# Mutating a minibinder against a Colletotrichum RRM protein

The target was an RRM domain-containing protein from the Colletotrichum orchidearum species complex.

Target sequence: MWIRNLPPNVTYNSLLGSIRGMGRVYATHINPPDEAKGHKTAAAKLVFFDLDAAQRFYSMASNPARRFIVQGMVAVVQHNRIKSEACDPGGNLSRALNIKGHPSFVNRRSLLGWFGEFFQYNLDEVVTIMHNEEMGEVRVLFGSYRSQAQAAYMALVRSHPPGQPGSLVWSVRYDHDPCA

Starting binder sequence: VRRFRRRRLSDATEAEAREIFAEDIFDDDPEARAWASSPSSTDDELFDLLERRAATPRISGTMYLLMVLVEAD

The predicted pose of the binder on its target:
């Protein structure tokens, strides 16, 4: 799916925040305006896990009575020829992670800094669900499942926080994608 | 710097490694995509690529997934 006529200042948060009731997002990539070619708007690639979600989104965005609006701009959605189908037999994979553990590590600043030591990613949002002296619980929404939430999940399950006391543990699970 | 133990990958692992870069969603590593799309590319060429990427300070999430896959084989 190719999306055009996006605001030049579009973010993963504003783009993905405008998608509801469609389906889980497999991947998103924002291309900023190419000012060298006189382009005034941004564009994006958008891939859903499921083909029916992609069809629902295209139908909504192509309907003159509905339209897809991002930051007050009416976007133009095009089918591309890429038929990418993300296989997920359990249906539980998503771009959202729920992370629980000790508040000294399970918080926005520490988690995002730590993920950045392993790989580059695009962020939608971080929601602090709980933060007290005993427990941190955070939901991290990446722009993509593919290579972003997926990579962060793998980093969390393969590692323990360096130098952590035996009482410092973490858990991670895939969480609900708000676009669904 | 990560060092990879060179060996022949299983057929399943090699096929999955090639699929990791089959989609051009992020277009963040043209050399890895060239390896993945070439029918004549070898496991030794893959390990050469991985060692070069492991020497860089910030890799793509896609390359990180490939490294994790290869280490698990």
């Amino acid at each position: 799916m190719w999306i055009r006529n996006l605001p030049p200042n579009v973010t993963y948060n504003s783009l993905l925040g405008s998608i509801r009731g469609m389906g889980r997002v497999y991947a998103t990539h924002i291309n900023p305006p190419d000012e060298a070619k006189g382009h005034k708007t941004a564009a994006a690639k958008l891939v859903f896990f499921d083909l029916d979600a992609a069809q629902r989104f295209y139908s909504m965005a192509s309907n003159p009575a509905r339209r897809f609006i991002v930051q007050g701009m009416v976007a133009v959605v095009q089918h591309n020829r890429i038929k990418s189908e993300a296989c997920d037999p359990g249906g539980n994979l998503s771009r959202a992670l729920n992370i629980k553990g000790h508040p000294s590590f399970v918080n926005r600043r520490s988690l995002l800094g730590w993920f950045g030591e392993f790989f580059q990613y695009n962020l939608d949002e971080v929601v602090t669900i709980m933060h007290n002296e005993e427990m941190g619980e955070v939901r991290v929404l990446f722009g993509s499942y593919r290579s972003q939430a997926q990579a962060a999940y793998m980093a969390l399950v393969r590692s323990h926080p360096p130098g952590q006391p035996g009482s410092l543990v973490w858990s991670v699970r895939y969480d609900h994608d708000p676009c669904a | 710097v990560r060092r990879f133990r060179r060996r022949r990958l299983s057929d399943a692992t090699e096929a999955e490694a090639r699929e990791i870069f089959a989609e051009d969603i992020f277009d963040d590593d043209p050399e890895a995509r060239a390896w993945a799309s070439s029918p004549s590319s070898t496991d030794d060429e893959l390990f050469d690529l991985l060692e070069r990427r492991a020497a860089t300070p910030r890799i793509s999430g896609t390359m990180y997934l490939l490294m994790v896959l290869v280490e698990a084989d």

Nothing was measured at the bench; all structures and effects on binding were computed.

## Mutant 1

The binder was mutated from isoleucine 59 to arginine, leucine 65 to isoleucine and glutamate 71 to isoleucine. Ile59 had paired backbones with target Gln120, Leu65 had rested on target Ser147, Gln150 and Ala151, and Glu71 had formed a salt bridge with target Arg158. For this variant, predicted binding deteriorated sharply. No reliable complex emerged, and no single mutation could be blamed.

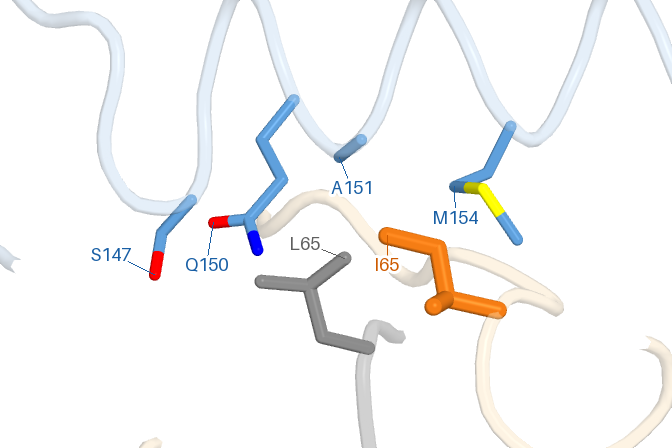
Leucine 65 to isoleucine on the parent's pose, with the old side chain gray, the new orange, and target Ser147, Gln150, Ala151 and Met154 blue. Only one of the repeated predictions is pictured each time, with dashes for its possible hydrogen bonds; the description keeps to bonds found in a majority of the models.

## Mutant 2

Glycine 61 to tyrosine altered a binder helix 4 residue that had grazed target Phe119, Gln120, Ser147 and Ala151. Computed affinity was severely compromised. The binder could not be placed with confidence, perhaps because a ring did not fit where the helix approached the target.

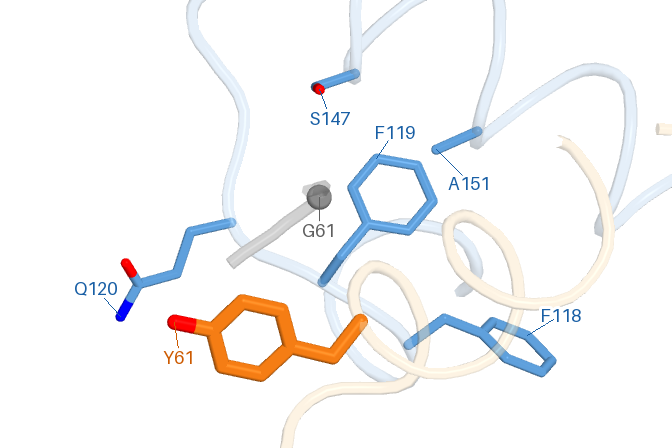
Glycine 61 to tyrosine on the parent's pose, with target Phe119, Gln120, Ser147 and Ala151.

## Mutant 3

Threonine 62 to arginine, also in helix 4, replaced a hydrogen-bond partner of target Ser147. Our model estimated that binding hardly changed. Arg62 lay against the serine instead. Binder Glu23 gained contacts with target Tyr26 and Arg146, possibly offsetting the hydrogen bonds lost here and at binder Ile20.

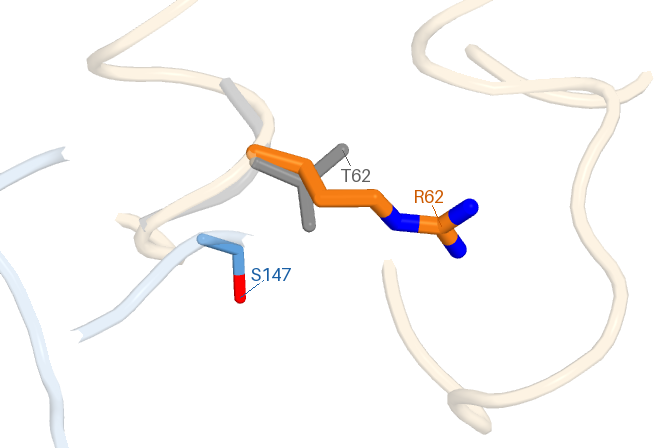
Threonine 62 to arginine, with target Ser147.

## Mutant 4

Glutamate 23 to arginine reversed the charge of a binder loop residue that had brushed target Tyr26. For this variant, predicted binding deteriorated. The binder sat differently, and Arg23 found no lasting partner. A positive charge may have been unwelcome near target Lys45 and Arg146.

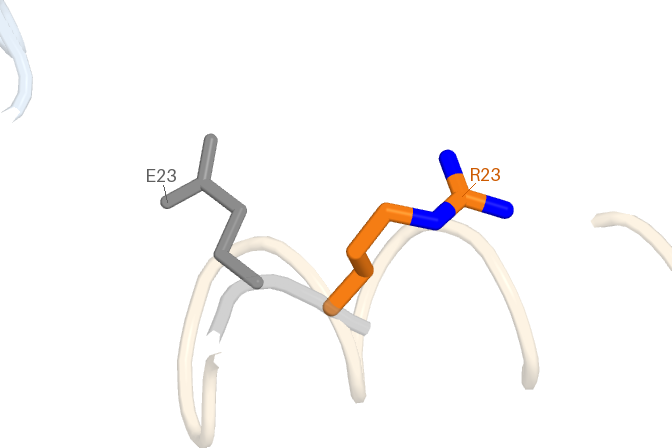
Glutamate 23 to arginine, with the parent laid onto the new pose and no target residue near enough to draw.

## Mutant 5

This mutant combined phenylalanine 4 to tryptophan, isoleucine 25 to glutamate and valine 68 to glutamine. Phe4 had made no lasting contact, Ile25 had lain against target Tyr26 and Ala27, and Val68 against target Arg158. Modelled affinity was compromised.

Glu25 formed a salt bridge with target Lys45 and Gln68 hydrogen-bonded to target Arg158, while Trp4 stayed free. However, binder Asp24 and Glu71 lost their bonds to those same residues, so the new polar contacts may merely have displaced old ones.

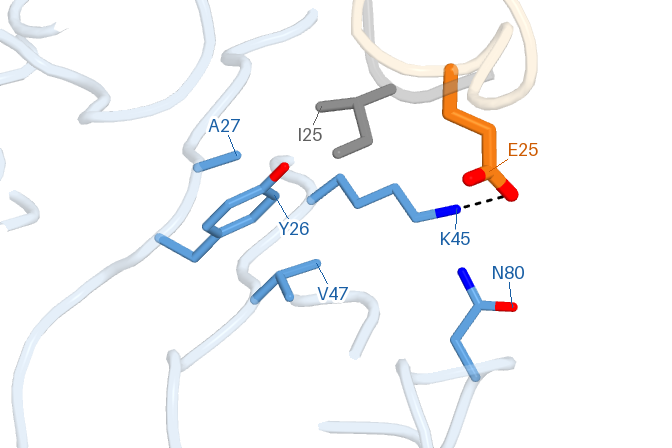
Isoleucine 25 to glutamate, with target Tyr26, Ala27 and Lys45.

## Mutant 6

Glutamate 71 to arginine replaced the binder's salt-bridge partner for target Arg158. Our model estimated that binding stayed about the same. Arg71 made no lasting contact, suggesting that the bridge had contributed little, as is common for exposed ion pairs.

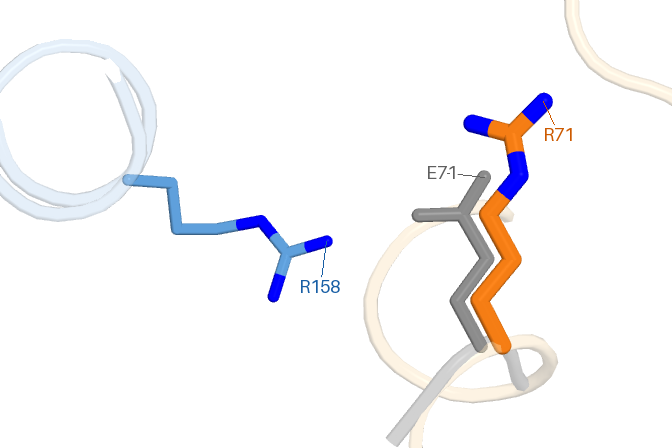
Glutamate 71 to arginine, with target Arg158.

## Mutant 7

Leucine 65 to isoleucine was tested alone, where binder helix 4 had met target Ser147, Gln150 and Ala151. Predicted binding persisted essentially unchanged. Ile65 kept those contacts and added target Met154. A similar hydrophobic side chain apparently served equally well, so this mutation alone did not explain mutant 1.

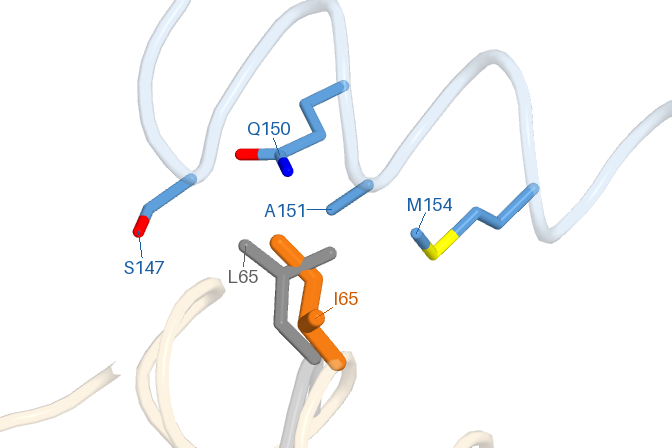
Leucine 65 to isoleucine, with target Ser147, Gln150, Ala151 and Met154.

## Mutant 8

The binder's loops received phenylalanine 26 to threonine, isoleucine 59 to glutamine and serine 60 to phenylalanine. Phe26 had rested on target Ser144 and Arg146, Ile59 had bonded to target Gln120, and Ser60 had grazed target Phe119. Computed affinity was severely compromised. No dependable arrangement was found, possibly because both contacting loops were disturbed together.

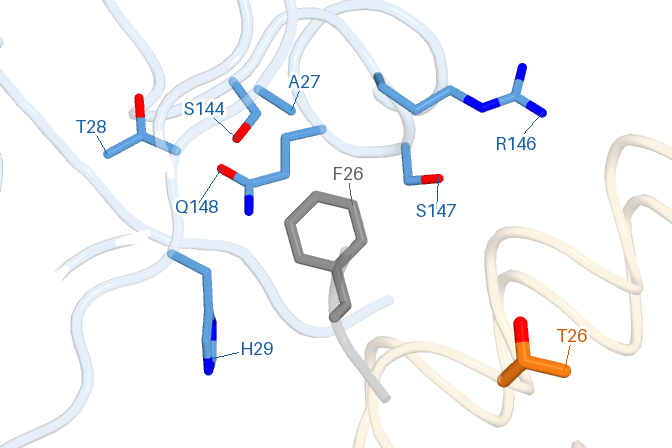
Phenylalanine 26 to threonine on the parent's pose, with target Ser144 and Arg146.

## Mutant 9

Glutamate 23 to tyrosine changed the binder residue that had lightly touched target Tyr26. Our model estimated little change in binding. Tyr23 found no stable partner, binder Asp24 released target Lys45, and binder Ile25 left target Tyr26. Removing the charge here seemed more tolerable than reversing it.

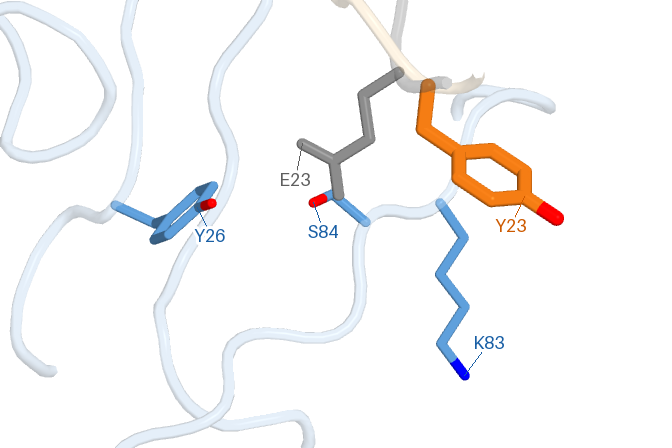
Glutamate 23 to tyrosine, with target Tyr26, Lys83 and Ser84.

## Mutant 10

The mutations were isoleucine 20 to leucine in binder helix 1, plus alanine 22 to arginine and isoleucine 25 to methionine in the following loop. The Ile20 backbone had bonded to target Arg146, Ala22 had lacked a steady partner, and Ile25 had contacted target Tyr26 and Ala27. For this variant, predicted binding improved, and it became the parent sequence.

Leu20 only grazed target Arg146, Arg22 stayed free, and Met25 took over binder Asp24's backbone bond to target Lys45. Binder Phe26 exchanged target Ser144 for Ala27 and Lys45, and binder Leu65 reached target Met154. The loop may have settled better, but no individual mutation could be credited.

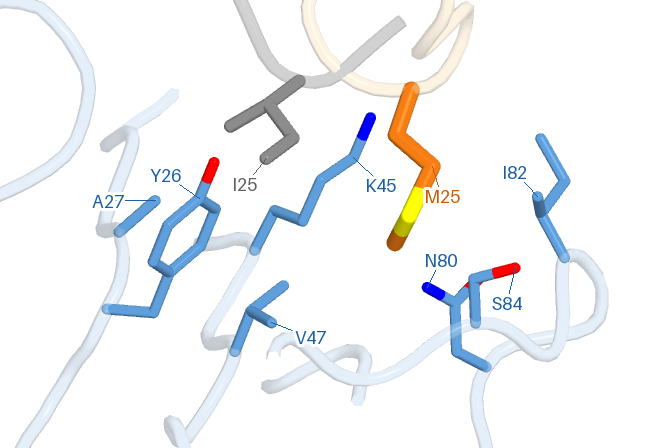
Isoleucine 25 to methionine, with target Tyr26, Ala27 and Lys45.

## Mutant 11

Arginine 58 to leucine changed a binder loop residue that had leaned on target Gln120. Modelled affinity was essentially unaltered, and the mutation was not kept. Leu58 made the same contact, although binder Phe26 left target Lys45. The arginine's charge seemed dispensable.

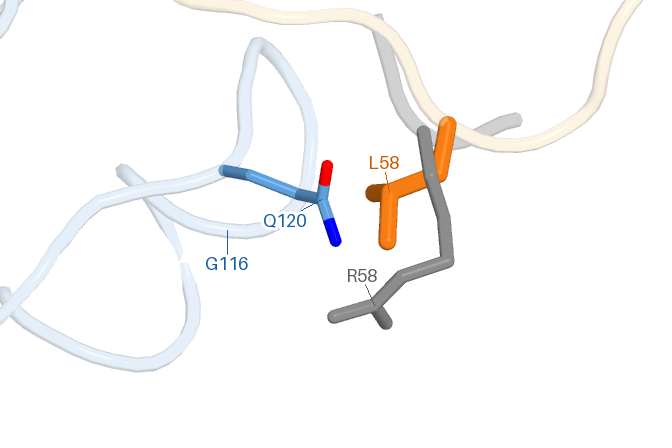
Arginine 58 to leucine, with target Gly116 and Gln120.

## Mutant 12

This mutant combined glutamate 23 to tyrosine, isoleucine 59 to tryptophan and leucine 65 to serine. Glu23 had grazed target Tyr26 and Arg146, Ile59 had paired with target Gln120, and Leu65 had covered target Ser147, Gln150, Ala151 and Met154. Our model estimated greatly diminished binding.

Tyr23 engaged target Tyr26, Val47 and Arg146, and Trp59 kept the backbone bond, but Ser65 scarcely reached its patch. Lost hydrophobic packing at 65, added bulk at 59, or both may have outweighed the gains.

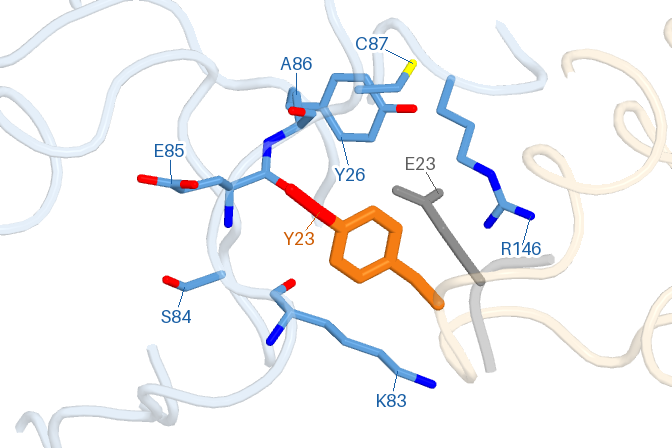
Glutamate 23 to tyrosine, with target Tyr26, Ser84 and Arg146.

## Mutant 13

Tyrosine 64 to proline replaced the binder ring nestled against target Phe118, Phe119, Ala151 and Ala155. For this variant, predicted binding deteriorated sharply. No trustworthy complex emerged. Proline lacks both the aromatic ring and a backbone NH, so it probably vacated the hydrophobic patch and distorted helix 4.

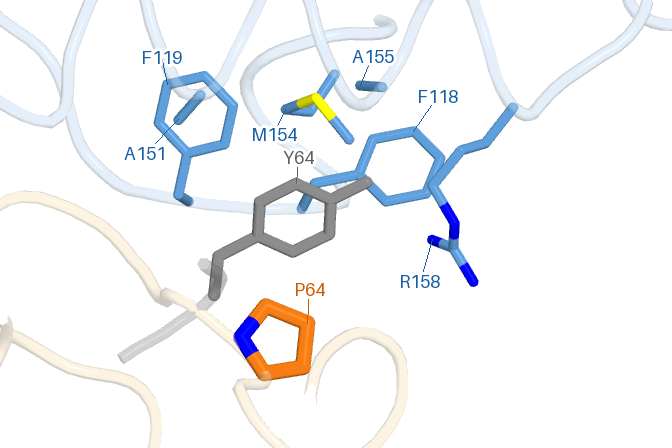
Tyrosine 64 to proline on the parent's pose, with target Phe118, Phe119, Ala151 and Ala155.

## Mutant 14

The binder received arginine 2 to glutamine, isoleucine 59 to phenylalanine and serine 60 to alanine. Arg2 and Ser60 had brushed target Phe118 and Phe119 respectively, and Ile59 had bonded to target Gln120. Computed affinity was severely compromised. Gln2 lost a faint contact, while Phe59 and Ala60 kept their predecessors' interactions. The contacts did not explain so large a drop.

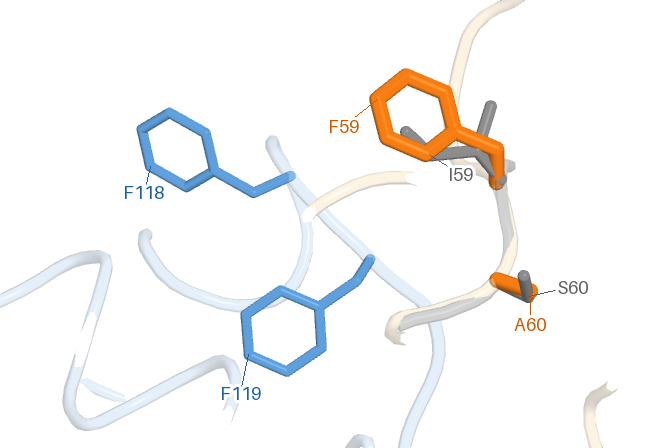
Isoleucine 59 to phenylalanine and serine 60 to alanine, with target Phe118 and Phe119.

## Mutant 15

Phenylalanine 26 to tyrosine accompanied isoleucine 59 to tyrosine and leucine 65 to alanine. Phe26 had contacted target Ala27, Lys45, Val47 and Arg146, Ile59 had paired with target Gln120, and Leu65 had covered the patch around target Ala151. Our model estimated greatly diminished binding. The binder's placement was uncertain. Alanine may have been too small for its patch, though either tyrosine could also have contributed.

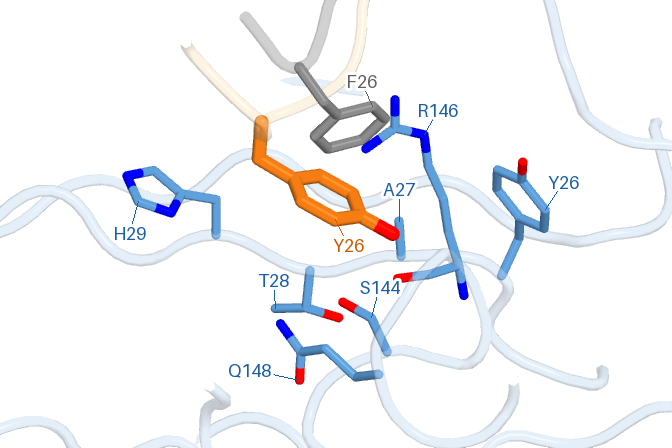
Phenylalanine 26 to tyrosine on the parent's pose, with target Ala27, His29 and Arg146.

## Mutant 16

Phenylalanine 26 to methionine removed the binder ring that had lain against target Ala27, Lys45, Val47 and Arg146. For this variant, predicted binding improved, and it became the parent sequence.

Met26 rested on target His29. The backbones of binder Glu23 and Asp24 gained hydrogen bonds to target Arg146 and Lys45 respectively, and binder Met25 reached target Ala27. A slimmer, flexible hydrophobic side chain may have let the whole loop fit more closely.

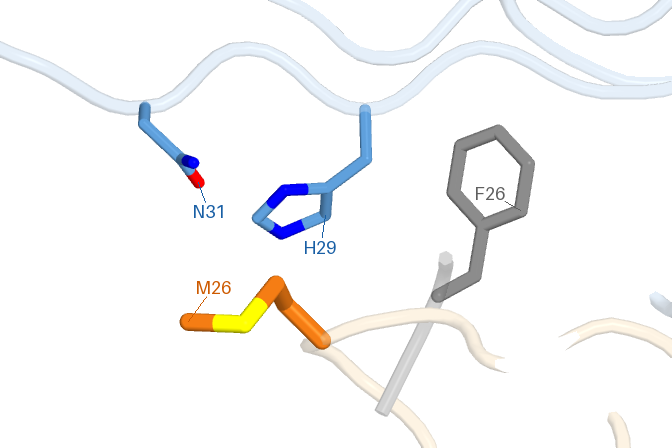
Phenylalanine 26 to methionine, with the parent laid onto the new pose beside target His29 and Asn31.

## Mutant 17

The binder received methionine 26 to serine, aspartate 27 to serine and threonine 62 to glutamate. Met26 and Asp27 had both touched target His29, and Thr62 had hydrogen-bonded to target Ser147. Modelled affinity was severely compromised. No reliable complex was obtained. The serines may have been too short to cover the histidine, but the new charge's effect could not be separated.

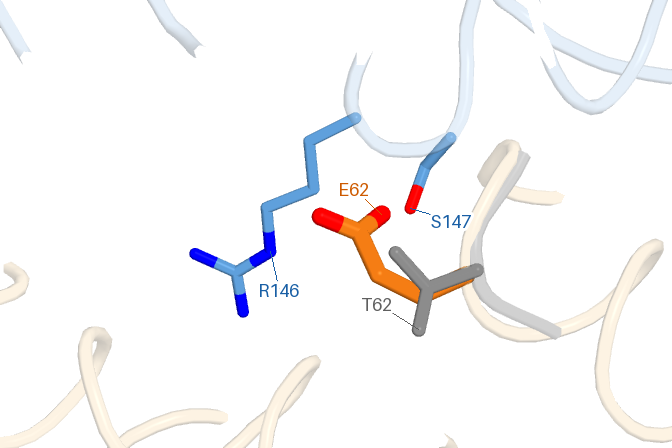
Threonine 62 to glutamate, with target Arg146 and Ser147.

## Mutant 18

This mutant combined aspartate 27 to tyrosine, isoleucine 59 to tyrosine and leucine 65 to glutamine. The old binder residues had contacted the target at His29, Gln120 and the patch around Ala151, respectively. Our model estimated greatly diminished binding. It found no convincing placement. A polar residue at 65 or extra bulk in either loop could have been responsible.

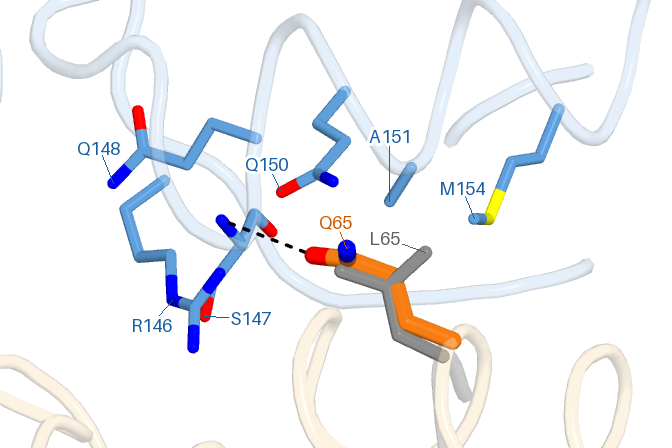
Leucine 65 to glutamine, with target Ser147, Gln150, Ala151 and Met154.

## The resulting design

Mutant 16 was the best overall, with predicted binding far better than the starting design's. It carried isoleucine 20 to leucine, alanine 22 to arginine, isoleucine 25 to methionine and phenylalanine 26 to methionine, and its interface was modelled with confidence.

Final binder sequence: VRRFRRRRLSDATEAEARELFREDMMDDDPEARAWASSPSSTDDELFDLLERRAATPRISGTMYLLMVLVEAD

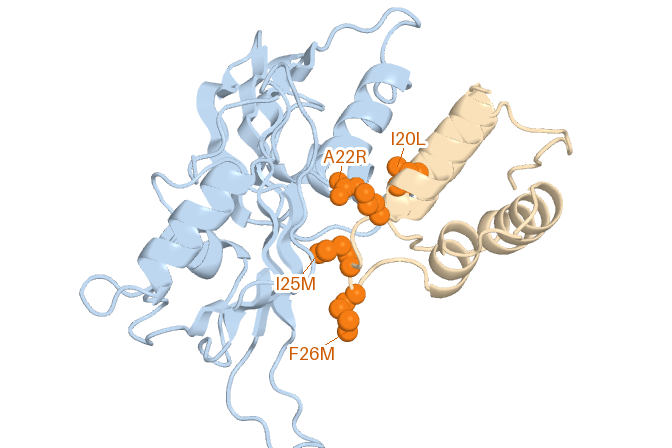
The final complex, with the target pale blue, the binder pale orange and the mutated side chains as orange spheres.

## What the predictions favored

On binder helix 4, the predictions favored keeping aromatic Tyr64 against target Phe118 and Phe119, although only proline was tried there. Position 65 accepted leucine or isoleucine, and glycine suited 61 far better than tyrosine.

In the preceding loop, they favored Ile59, whose backbone paired with target Gln120. Every mutant replacing it fared far worse, even when that bond survived, but all carried other mutations.

The gains came from binder positions 20 to 26. The favored arrangement offered backbone hydrogen bonds to target Lys45 and Arg146 and laid flexible methionines at 25 and 26 on the target strand from Ala27 to His29. Nearby, binder Asp28 formed a salt bridge with target Arg146.

Binder positions 58, 62 and 71 each tolerated a quite different side chain. The predictions argued against arginine at 23, bulk at 61, proline at 64 and, from combined mutations only, small or polar residues at 65.